# Reading a nanobody interface, one trial at a time

Our target is the CENP-V/GFA domain-containing protein, and our binder is a nanobody, a single antibody domain that grips with three loops, CDR1 to CDR3, helped here by some framework residues.

Target sequence: MPEARTYHGQCHCGAVRYEATTDLSSLADCNCSRCRRLGWIMQSLPAENFRLISGEDRLTLYHFNTMGIDHLFCATCGIESFARGHDGEGRELVMINVNCLEDAPPVDRAAISHWDGASF

Starting binder sequence: EVQLVESGGGLVQPGGSLRLSCAASGGTSDFYAIGWFRQAPGKEREFVAAIFEIFGLYAYADSVKGRFTISADNSKNTAYLQMNSLKPEDTAVYYCAKSDSDGRTDWGQGTLVTVSS

The two are predicted to dock like this:
């Protein structure tokens, strides 16, 4: 398993940029209606391990009233490079789109947990 | 075989509180998600609250934020929904659902909550 490292993520056009510190140990995808259309591979991390470098004013919030997740996508290129949520103590979490990491190793597809969120 | 048993429903006055429990037996001890849904008469089932253990995420419907709190005791394989400041529009049958690491989602039979004066 890789050690925790700081990775650099961005949307497609580069307007939204961030750093995320993670060991990439909990990769997941989901077949719910939003996630299957987005096609992302998620890694959750505490907000203190996430730092938005630029593009806050380029993000569009999409919040559909089902799960309390703040989906954030670039207003220019449409890419959701991360989303925000909360843990059980009300602390902020960030779910990064691993496909948006510029310096991460190739994803081992066999290590992805496949959640049947459409049935939930 | 996974079985989910909800309890704690009942009749309560507006402004009151109830605590629902969802005890799970069978299945795997690891789970991806556990949560609560509700269905009022003549309406579709709607999401209330969930713990998405796979992400470490706790989520609430906007209509219950600040009033309801979901929690879990994994050693007892049990989830709870603390419902405070109840309103008549919270009247519904409340269902527990659990999504195990095997990808299965199982549902309880429901417990009725009635909020009326």
């Amino acid at each position: 398993m890789p050690e925790a490292r700081t990775y650099h993520g961005q949307c497609h056009c580069g307007a939204v940029r961030y750093e995320a510190t993670t060991d990439l140990s909990s990769l997941a995808d989901c077949n719910c209606s939003r996630c299957r259309r987005l096609g992302w591979i998620m890694q959750s991390l505490p907000a203190e391990n996430f730092r938005l470098i630029s593009g806050e004013d380029r993000l569009t919030l999409y919040h559909f009233n089902t799960m309390g997740i703040d989906h954030l996508f670039c207003a220019t290129c449409g890419i959701e490079s991360f989303a925000r949520g909360h843990d059980g103590e009300g602390r902020e979490l960030v779910m990064i789109n691993v496909n948006c990491l510029e310096d991460a190793p190739p994803v081992d597809r066999a290590a992805i947990s496949h959640w049947d969120g459409a049935s939930f | 075989e996974v079985q989910l048993v909800e309890s704690g429903g009942g009749l309560v006055q507006p402004g009151g509180s109830l605590r629902l429990s969802c005890a799970a037996s069978g299945g795997t001890s690891d789970f991806y998600a556990i949560g609560w849904f509700r269905q009022a008469p003549g309406k579709e089932r709607e999401f209330v609250a969930a713990i998405f253990e796979i992400f470490g995420l706790y989520a609430y419907a906007d209509s219950v934020k600040g009033r309801f709190t979901i929690s879990a005791d994994n050693s007892k394989n049990t989830a709870y929904l603390q419902m405070n400041s109840l309103k008549p529009e919270d009247t519904a049958v409340y269902y527990c659902a659990k999504s195990d690491s095997d990808g299965r989602t199982d549902w309880g039979q429901g417990t009725l909550v009635t909020v009326s004066s």

Residues are numbered sequentially along each chain as shown. The site is a mostly greasy patch of strands and loops. W115 and F120 offer aromatic surface, M42, M67 and I69 offer aliphatic surface, and S44, H86, D87 and G88 form a more polar edge. In the starting model, the binder's F52, F55 and L57 (CDR2) cover much of the greasy part, while Y58 pairs with H86 backbone to backbone.

Everything here, structures and outcomes alike, is computed from a model's own confidence in the interface; nothing has been measured. Each trial is compared with the parent sequence, the best design so far. Try to answer each question before reading on.

## 1. A33→L + A50→V

Problem: Real talk, is A33→L + A50→V bad news for binding? Both positions are small alanines, one in CDR1 and one in CDR2.

Solution: Yes, predicted binding suffers, and the parent sequence stays. Binder A33 touches target W115 and F120, and L33 still does. V50 keeps A50's contact with F120 and adds M67. But Y32 loses W115, F52 loses F120 and L57 loses H86. A plausible inference is that the extra bulk crowds neighbours that were already well placed.

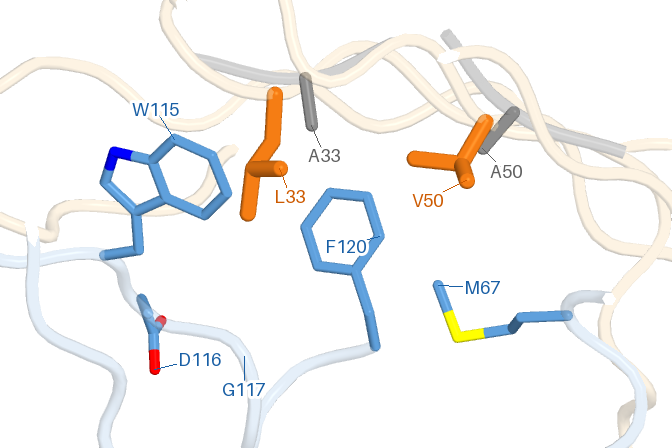
Close-up of A33→L + A50→V near target residues M67, W115 and F120, with the old side chains in gray, the new ones in orange and the target in blue. Only one of the repeated predictions is pictured each time, with dashes for its possible hydrogen bonds; the text follows the consensus of the predictions, so the two can differ.

## 2. A50→P + F52→R

Problem: Characterise the effect of A50→P + F52→R on binding to the target. Both substitutions fall in CDR2.

Solution: Strongly unfavourable: binding is predicted to suffer badly, and the parent sequence stays. The model cannot place this variant with confidence, so there are no new contacts to read. In the parent sequence, A50 meets F120, and F52 lies against M67, W115 and F120. Arginine puts a positive charge where a greasy ring sat, which probably suits those neighbours poorly, though proline's share is unknown.

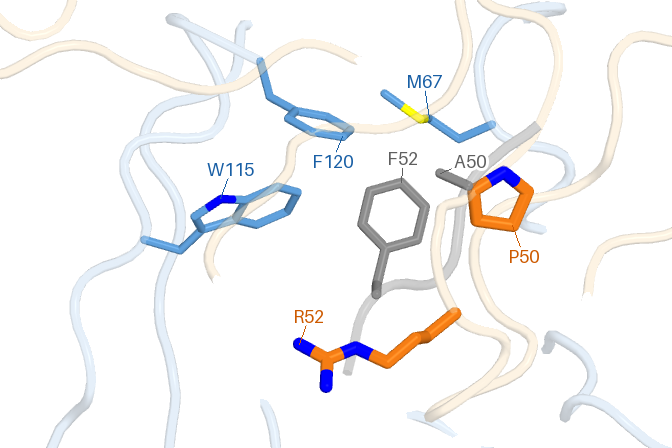
Close-up of A50→P + F52→R, laid onto the earlier design's pose, near target residues M67, W115 and F120.

## 3. F52→W + Y58→L

Problem: Say whether F52→W + Y58→L hurts or helps the binder's binding to the target. One aromatic in CDR2 becomes a larger aromatic; another becomes aliphatic.

Solution: It hurts, by prediction, and the parent sequence stays. W52 keeps all three of F52's partners, M67, W115 and F120. L58 keeps only G88, losing D87 and the backbone pairing with H86. Y32 and S99 also lose their contacts with W115, while S101 and G103 gain backbone hydrogen bonds with H114. Leucine lacks tyrosine's ring and polar group, a likely handicap at this edge, but the two changes cannot be separated.

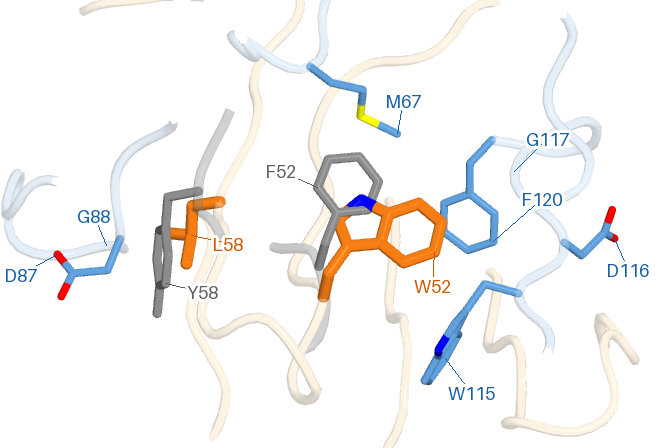
Close-up of F52→W + Y58→L near target residues M67, D87, G88, W115 and F120.

## 4. Y32→L + I34→T + A59→L + G103→Y

Problem: What happens to binding of the target when the binder carries Y32→L + I34→T + A59→L + G103→Y? The substitutions span all three CDRs.

Solution: Binding probably improves, and all four substitutions carry forward into a new parent sequence. The busiest change is in CDR3. G103 only grazes D116, whereas Y103 hydrogen-bonds to D29 and H114, lies against N31, H114, W115 and D116, and pairs with H114 through the backbone. L32 keeps W115 and adds S113 and H114; L59 keeps M67 and adds I69. T34, like I34, has only marginal contact with F120. Glycine has no side chain to offer, so tyrosine's gain is easy to picture, but four changes share the credit.

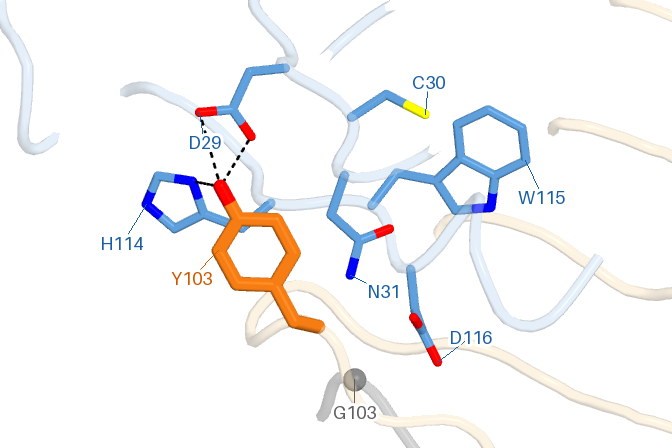
Close-up of G103→Y near target residues D29, N31, H114, W115 and D116.

## 5. F55→L + Y58→L

Problem: So if I introduce F55→L + Y58→L, does binding go down? Both replace a CDR2 aromatic with leucine.

Solution: Yes, it drops in the prediction, and the parent sequence stays. L55 keeps M42, S44 and the backbone hydrogen bond to S44, and it gains W115, but it gives up A28 and M95. L58 keeps the backbone pairing with H86 and the contact with G88, but loses D87. A33 also loses W115. Leucine has no flat ring to spread over the surface, which may account for part of the loss.

## 6. L57→A + S99→I

Problem: We would like to know, if possible, whether the L57→A + S99→I variant should be considered a downgrade from the parent sequence. Position 57 is in CDR2, position 99 in CDR3.

Solution: Yes, a steep downgrade by prediction, and the parent sequence stays. The model no longer settles on a trustworthy arrangement. Before the change, L57 sits among I69, G85, L93 and M95, and S99 lies against F120. Alanine removes most of leucine's greasy surface, a likely cost in such a setting. Whether isoleucine at 99 adds to the damage cannot be told.

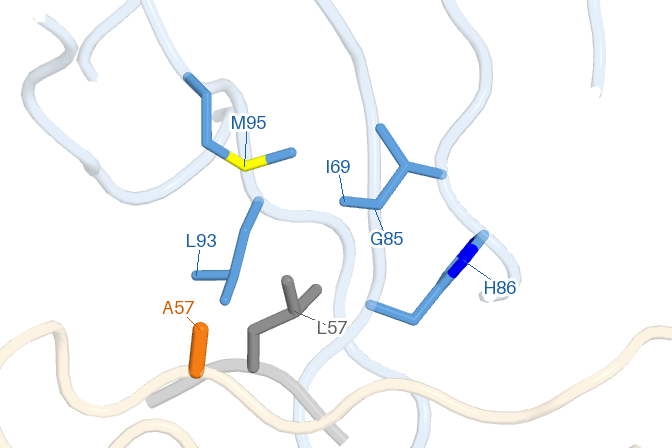
Close-up of L57→A near target residues I69, G85, L93 and M95.

## 7. E53→R + Y103→P

Problem: Real talk, is E53→R + Y103→P bad news for binding? One substitution reverses a charge in CDR2; the other swaps tyrosine for proline in CDR3.

Solution: No, it's neutral news: predicted binding is about the same, and the parent sequence stays. Neither E53 nor R53 has a lasting contact with the target. P103, though, keeps only H114 and D116, losing Y103's hydrogen bonds and its contacts with N31 and W115. S101 loses its backbone bond with H114 too. New contacts from F52 to A28 and from A97 to F120 are modest, so the contacts do not really explain why the result holds level.

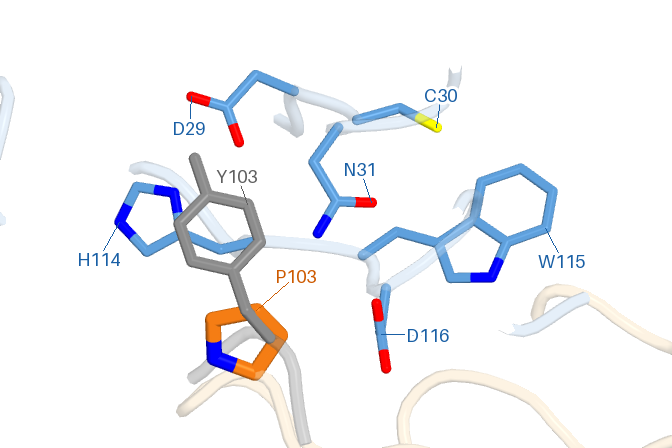
Close-up of Y103→P near target residues D29, N31, H114, W115 and D116.

## 8. Y58→S + S99→T

Problem: Characterise the effect of Y58→S + S99→T on binding to the target. Position 58 closes CDR2; position 99 is in CDR3.

Solution: Strongly unfavourable: binding is predicted to suffer badly, and the parent sequence stays. S58 keeps the backbone pairing with H86 and the contact with D87, and its side chain even hydrogen-bonds to the backbone of G88. T99 keeps F120 and adds W115. F55, however, loses M95. Serine is far smaller than tyrosine, so lost ring surface may outweigh the new hydrogen bond, although T99 could also contribute.

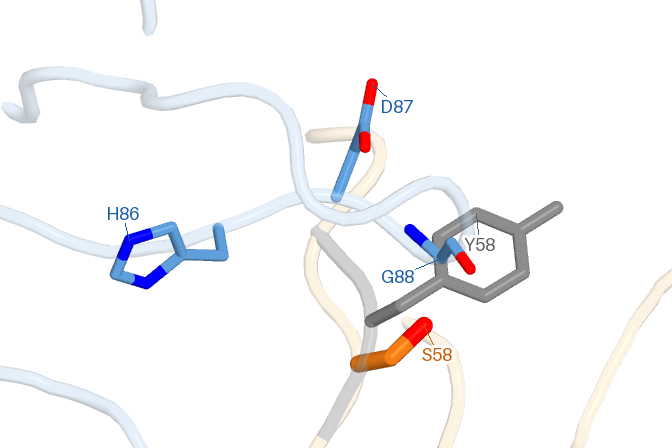
Close-up of Y58→S near target residues H86, D87 and G88.

## 9. F52→I + R104→K

Problem: Say whether F52→I + R104→K hurts or helps the binder's binding to the target. One trades an aromatic for a branched aliphatic in CDR2; the other keeps a positive charge in CDR3.

Solution: It helps, by prediction, and both substitutions carry forward into a new parent sequence. I52 holds W115 just as F52 does, and K104, like R104, only grazes D116. Around them, I54 gains A28, F55 trades M95 for W115, and S101 now reaches the backbone of H114 with its side chain instead of its own backbone. Perhaps the slimmer isoleucine gives its neighbours room, but that is only an inference.

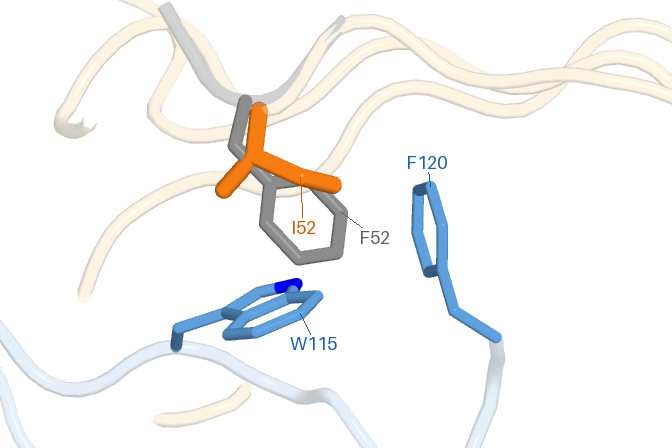
Close-up of F52→I near target residues W115 and F120.

## 10. A50→P + Y103→W

Problem: What happens to binding of the target when the binder carries A50→P + Y103→W? Proline enters CDR2, and one large aromatic replaces another in CDR3.

Solution: Binding probably deteriorates, and the parent sequence stays. P50 keeps A50's contact with F120. W103 keeps D29, N31, H114 and W115, adds C30, and retains the backbone pairing with H114. What disappears is the pair of side-chain hydrogen bonds to D29 and H114, along with the contact with D116. Losing that polar role may matter more than the added ring surface, with proline's effect unresolved.

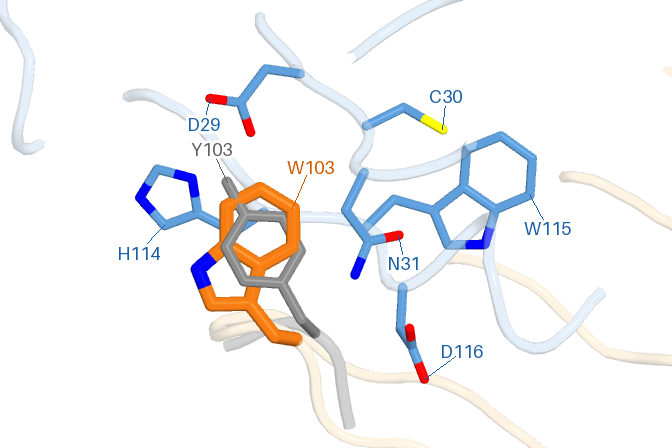
Close-up of Y103→W near target residues D29, C30, N31, H114, W115 and D116.

## 11. L57→R + Y103→L

Problem: So if I introduce L57→R + Y103→L, does binding go down? A greasy CDR2 residue becomes charged, and a CDR3 aromatic becomes greasy.

Solution: Yes, it drops a long way in the prediction, and the parent sequence stays. R57 hydrogen-bonds to the backbone of M67 and keeps I69, but loses G85, L93 and M95. L103 keeps N31, H114, D116 and the backbone pairing, while losing the side-chain hydrogen bonds and the contacts with D29 and W115. F55 also lets go of S44. A charge beside L93 and M95 is probably unwelcome, but both changes remove contacts.

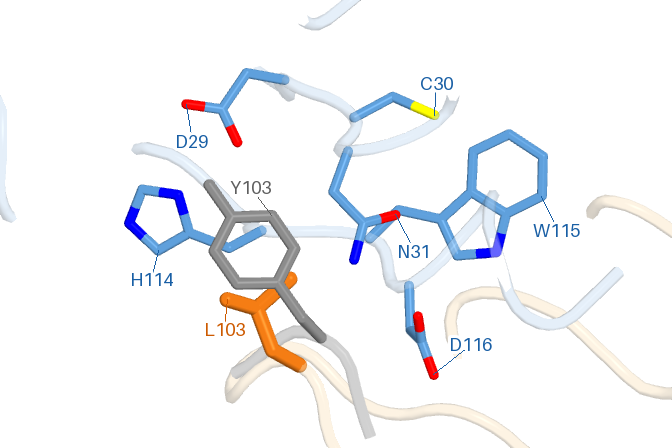
Close-up of Y103→L near target residues D29, N31, H114, W115 and D116.

## 12. L57→G + S99→L

Problem: We would like to know, if possible, whether the L57→G + S99→L variant should be considered a downgrade from the parent sequence. CDR2 loses a side chain, and CDR3 gains a greasy one.

Solution: Yes, a severe downgrade by prediction, and the parent sequence stays. The modelled binder moves to a different pose. G57 loses I69, G85, L93 and M95, and ends up only near C32, S33, R34 and F64. L99 lies against F120, yet L32 loses S113, A33 loses W115 and F47 loses M67. Glycine offers no greasy side chain to hold the old position, a likely factor, but L99 may also push the pose away.

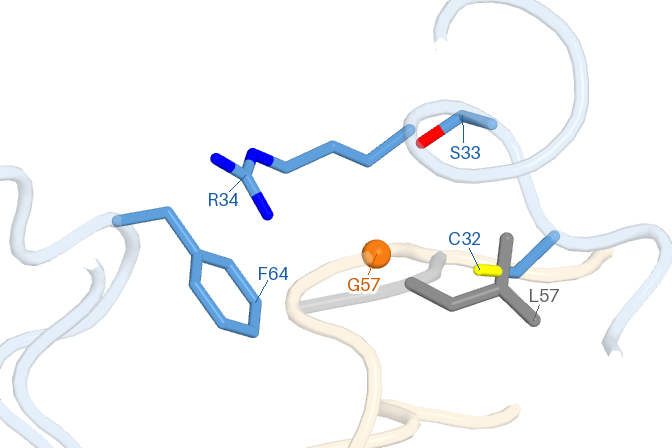
Close-up of L57→G, with the old binder laid onto the new pose, near target residues C32, S33, R34 and F64.

## 13. I52→Y + Y58→N

Problem: Real talk, is I52→Y + Y58→N bad news for binding? A CDR2 aromatic appears at one position and vanishes at another.

Solution: Yes, predicted binding suffers, and the parent sequence stays. On paper the contacts look healthy. Y52 keeps W115 and adds F120. N58 keeps the H86 pairing, D87 and G88, and its side chain adds a hydrogen bond to the backbone of G88. L57 gains H86, and only F47 loses a partner, M67. The contact list therefore does not explain the drop.

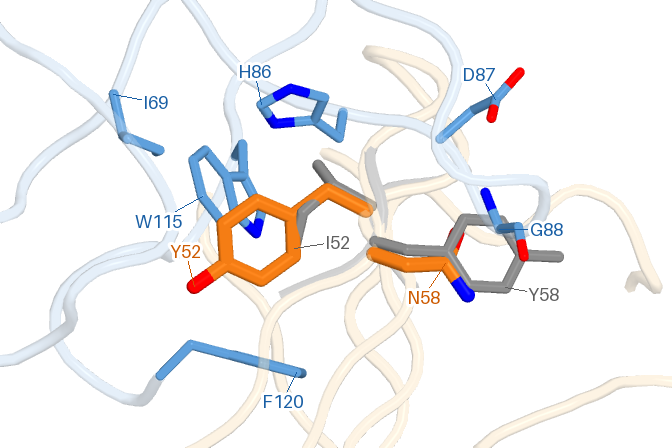
Close-up of I52→Y + Y58→N near target residues H86, D87, G88, W115 and F120.

## 14. L59→A + S101→N

Problem: Characterise the effect of L59→A + S101→N on binding to the target. The first restores the starting residue at the end of CDR2; the second swaps one polar CDR3 residue for another.

Solution: Favourable: binding is predicted to improve, and both substitutions carry forward into a new parent sequence. A59 keeps M67 but gives up I69. N101 preserves the side-chain hydrogen bond to the backbone of H114. F47 gains T66. The smaller alanine may ease the fit around F47, though these contact changes are too modest to explain the gain with confidence.

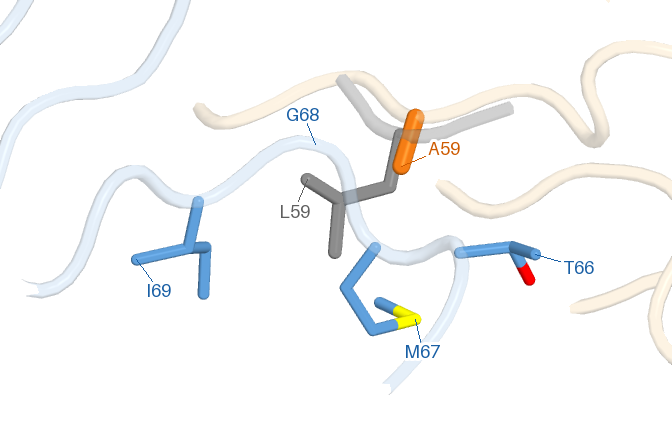
Close-up of L59→A near target residues T66, M67 and I69.

## 15. L32→D + Y103→G

Problem: Say whether L32→D + Y103→G hurts or helps the binder's binding to the target. CDR1 gains a negative charge, and CDR3 loses a side chain.

Solution: It hurts, and by a wide predicted margin, so the parent sequence stays. L32 rests on S113 and W115; D32 only brushes S113. G103 keeps the backbone pairing with H114 and nothing else that Y103 supplied. N101 and D102 also lose their hydrogen bonds to H114. A charged aspartate is probably a poor substitute for leucine beside tryptophan, and glycine cannot replace tyrosine's side chain; the two losses arrive together.

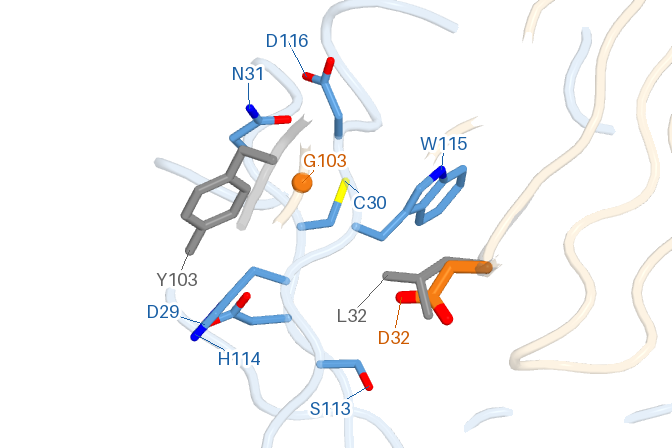
Close-up of L32→D + Y103→G near target residues D29, N31, S113, H114, W115 and D116.

## 16. L32→Q + I54→Y + Y58→Q + A59→L

Problem: What happens to binding of the target when the binder carries L32→Q + I54→Y + Y58→Q + A59→L? One change is in CDR1, and three are in CDR2.

Solution: Binding probably deteriorates, and sharply; the parent sequence stays. Y54 looks busy: it keeps S26, adds L27, A28 and S113, and hydrogen-bonds to the backbone of L27. L59 regains I69. Against that, Q32 has no lasting contact, Q58 loses D87 while keeping the H86 pairing and G88, and A33 loses W115. Polar glutamine is a likely misfit for leucine's greasy spot at 32, but no single change can be blamed.

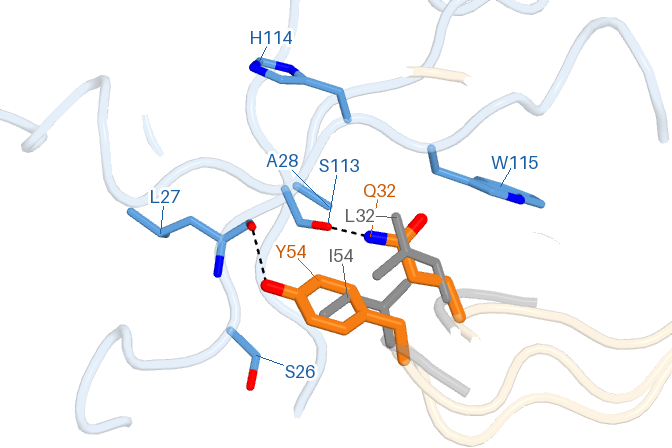
Close-up of L32→Q + I54→Y near target residues S26, L27, A28, S113 and W115.

## 17. T34→I + D100→S + N101→S + Y103→P

Problem: So if I introduce T34→I + D100→S + N101→S + Y103→P, does binding go down? Three of the four changes are in CDR3.

Solution: Yes, it drops heavily in the prediction, and the parent sequence stays. I34 and S100 make the same marginal contacts as the residues they replace, and S101 keeps the hydrogen bond to the backbone of H114. P103 retains only H114 and D116, and D102 loses its backbone bond with H114. Yet Y103→P came out level in trial 7, beside a different partner and in an earlier parent sequence. Proline alone is thus no sure culprit, and the contacts leave the size of the drop unexplained.

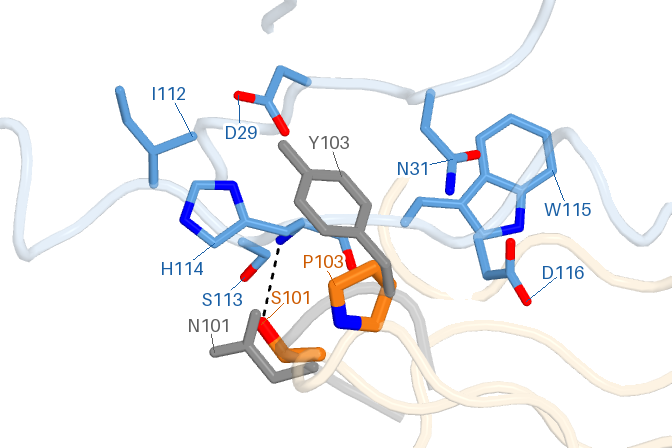
Close-up of N101→S + Y103→P near target residues D29, N31, H114, W115 and D116.

## 18. I52→F + I54→N + G56→L + A59→Y

Problem: We would like to know, if possible, whether the I52→F + I54→N + G56→L + A59→Y variant should be considered a downgrade from the parent sequence. All four lie in CDR2, and the first restores the starting residue.

Solution: Yes, a large downgrade by prediction, and the parent sequence stays. F52 keeps W115 but loses M67 and F120. N54 only skims S26, and L56, like G56, makes no more than marginal contact. Y59 adds I69 to M67, while L57 swaps I69 for M95. The added bulk probably disturbs a loop that already fits, but four changes blur the cause.

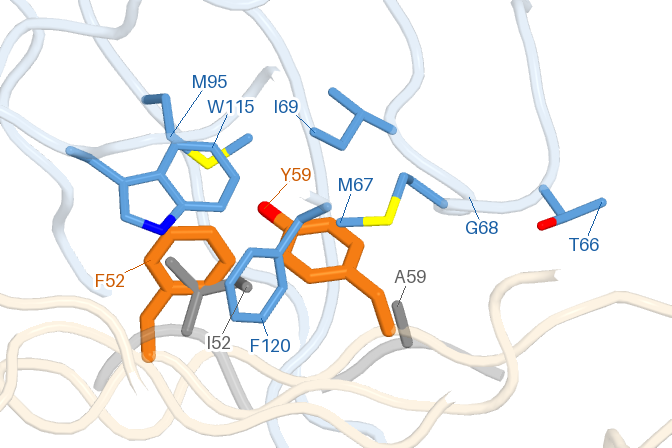
Close-up of I52→F + A59→Y near target residues M67, I69, W115 and F120.

## 19. I54→Q + Y103→H

Problem: Real talk, is I54→Q + Y103→H bad news for binding? CDR2 trades a greasy residue for a polar one, and CDR3 trades tyrosine for histidine.

Solution: Yes, predicted binding suffers, and the parent sequence stays. Q54 hydrogen-bonds to the backbones of S26 and L27 and touches A28. H103 keeps the hydrogen bond to D29, the backbone pairing with H114, and contacts with N31, H114, W115 and D116, but loses the side-chain hydrogen bond to H114. Histidine is a smaller ring than tyrosine, which may weaken the fit; Q54's share stays open.

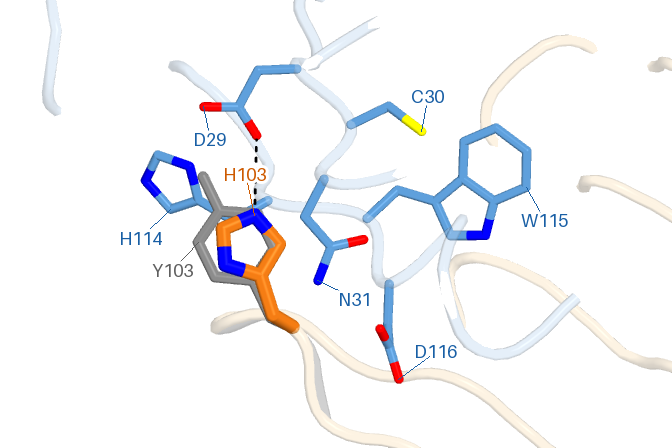
Close-up of Y103→H near target residues D29, N31, H114, W115 and D116.

## What this target wants from a binder

The overall best is the design from trial 14, predicted to bind far better than the start. It differs by Y32→L, I34→T, F52→I, S101→N, G103→Y and R104→K.

Final binder sequence: EVQLVESGGGLVQPGGSLRLSCAASGGTSDFLATGWFRQAPGKEREFVAAIIEIFGLYAYADSVKGRFTISADNSKNTAYLQMNSLKPEDTAVYYCAKSDNDYKTDWGQGTLVTVSS

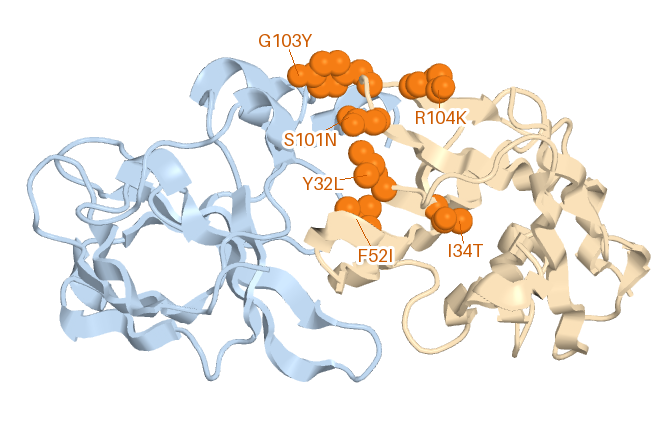
The whole final complex, with the target in pale blue, the binder in pale orange and the side chains that differ from the start as orange spheres.

So what do the predictions favor? Keep one caution in mind: every trial combines at least two substitutions, so no position is tested alone.

In CDR2, they favor a greasy leucine at 57, facing I69 and G85. Alanine, glycine and arginine there all accompany large losses, though two of those trials also alter S99, which itself never changes without a large loss. At 58 they favor tyrosine, beside D87 and G88. Leucine, serine, asparagine and glutamine all come with losses, even when the backbone pairing with H86 survives. At 55, phenylalanine spans A28, M42, S44 and W115, and the one leucine trial loses ground.

At 52, a medium-sized greasy residue looks best against M67, W115 and F120. Isoleucine arrives with a gain, while tryptophan, tyrosine, arginine and a return to phenylalanine arrive with losses. At 54, isoleucine outlasts tyrosine, asparagine and glutamine, despite the extra hydrogen bonds some of them make. Small alanines suit 33 and 50, and 59 gains nothing clear from bulk.

In CDR1, leucine at 32 suits S113 and W115 better than aspartate or glutamine appears to. In CDR3, tyrosine at 103 combines ring contact with hydrogen bonds to D29 and H114. Tryptophan, leucine, glycine and histidine all accompany losses, while proline gives one level result and one large drop. At 101, a short polar side chain can reach the backbone of H114.

What to avoid, then? Charge or lost bulk at the greasy centre, extra bulk where alanine already fits, and the assumption that one more hydrogen bond must mean tighter binding. These are patterns in predictions, and only an experiment can show whether any of these designs binds.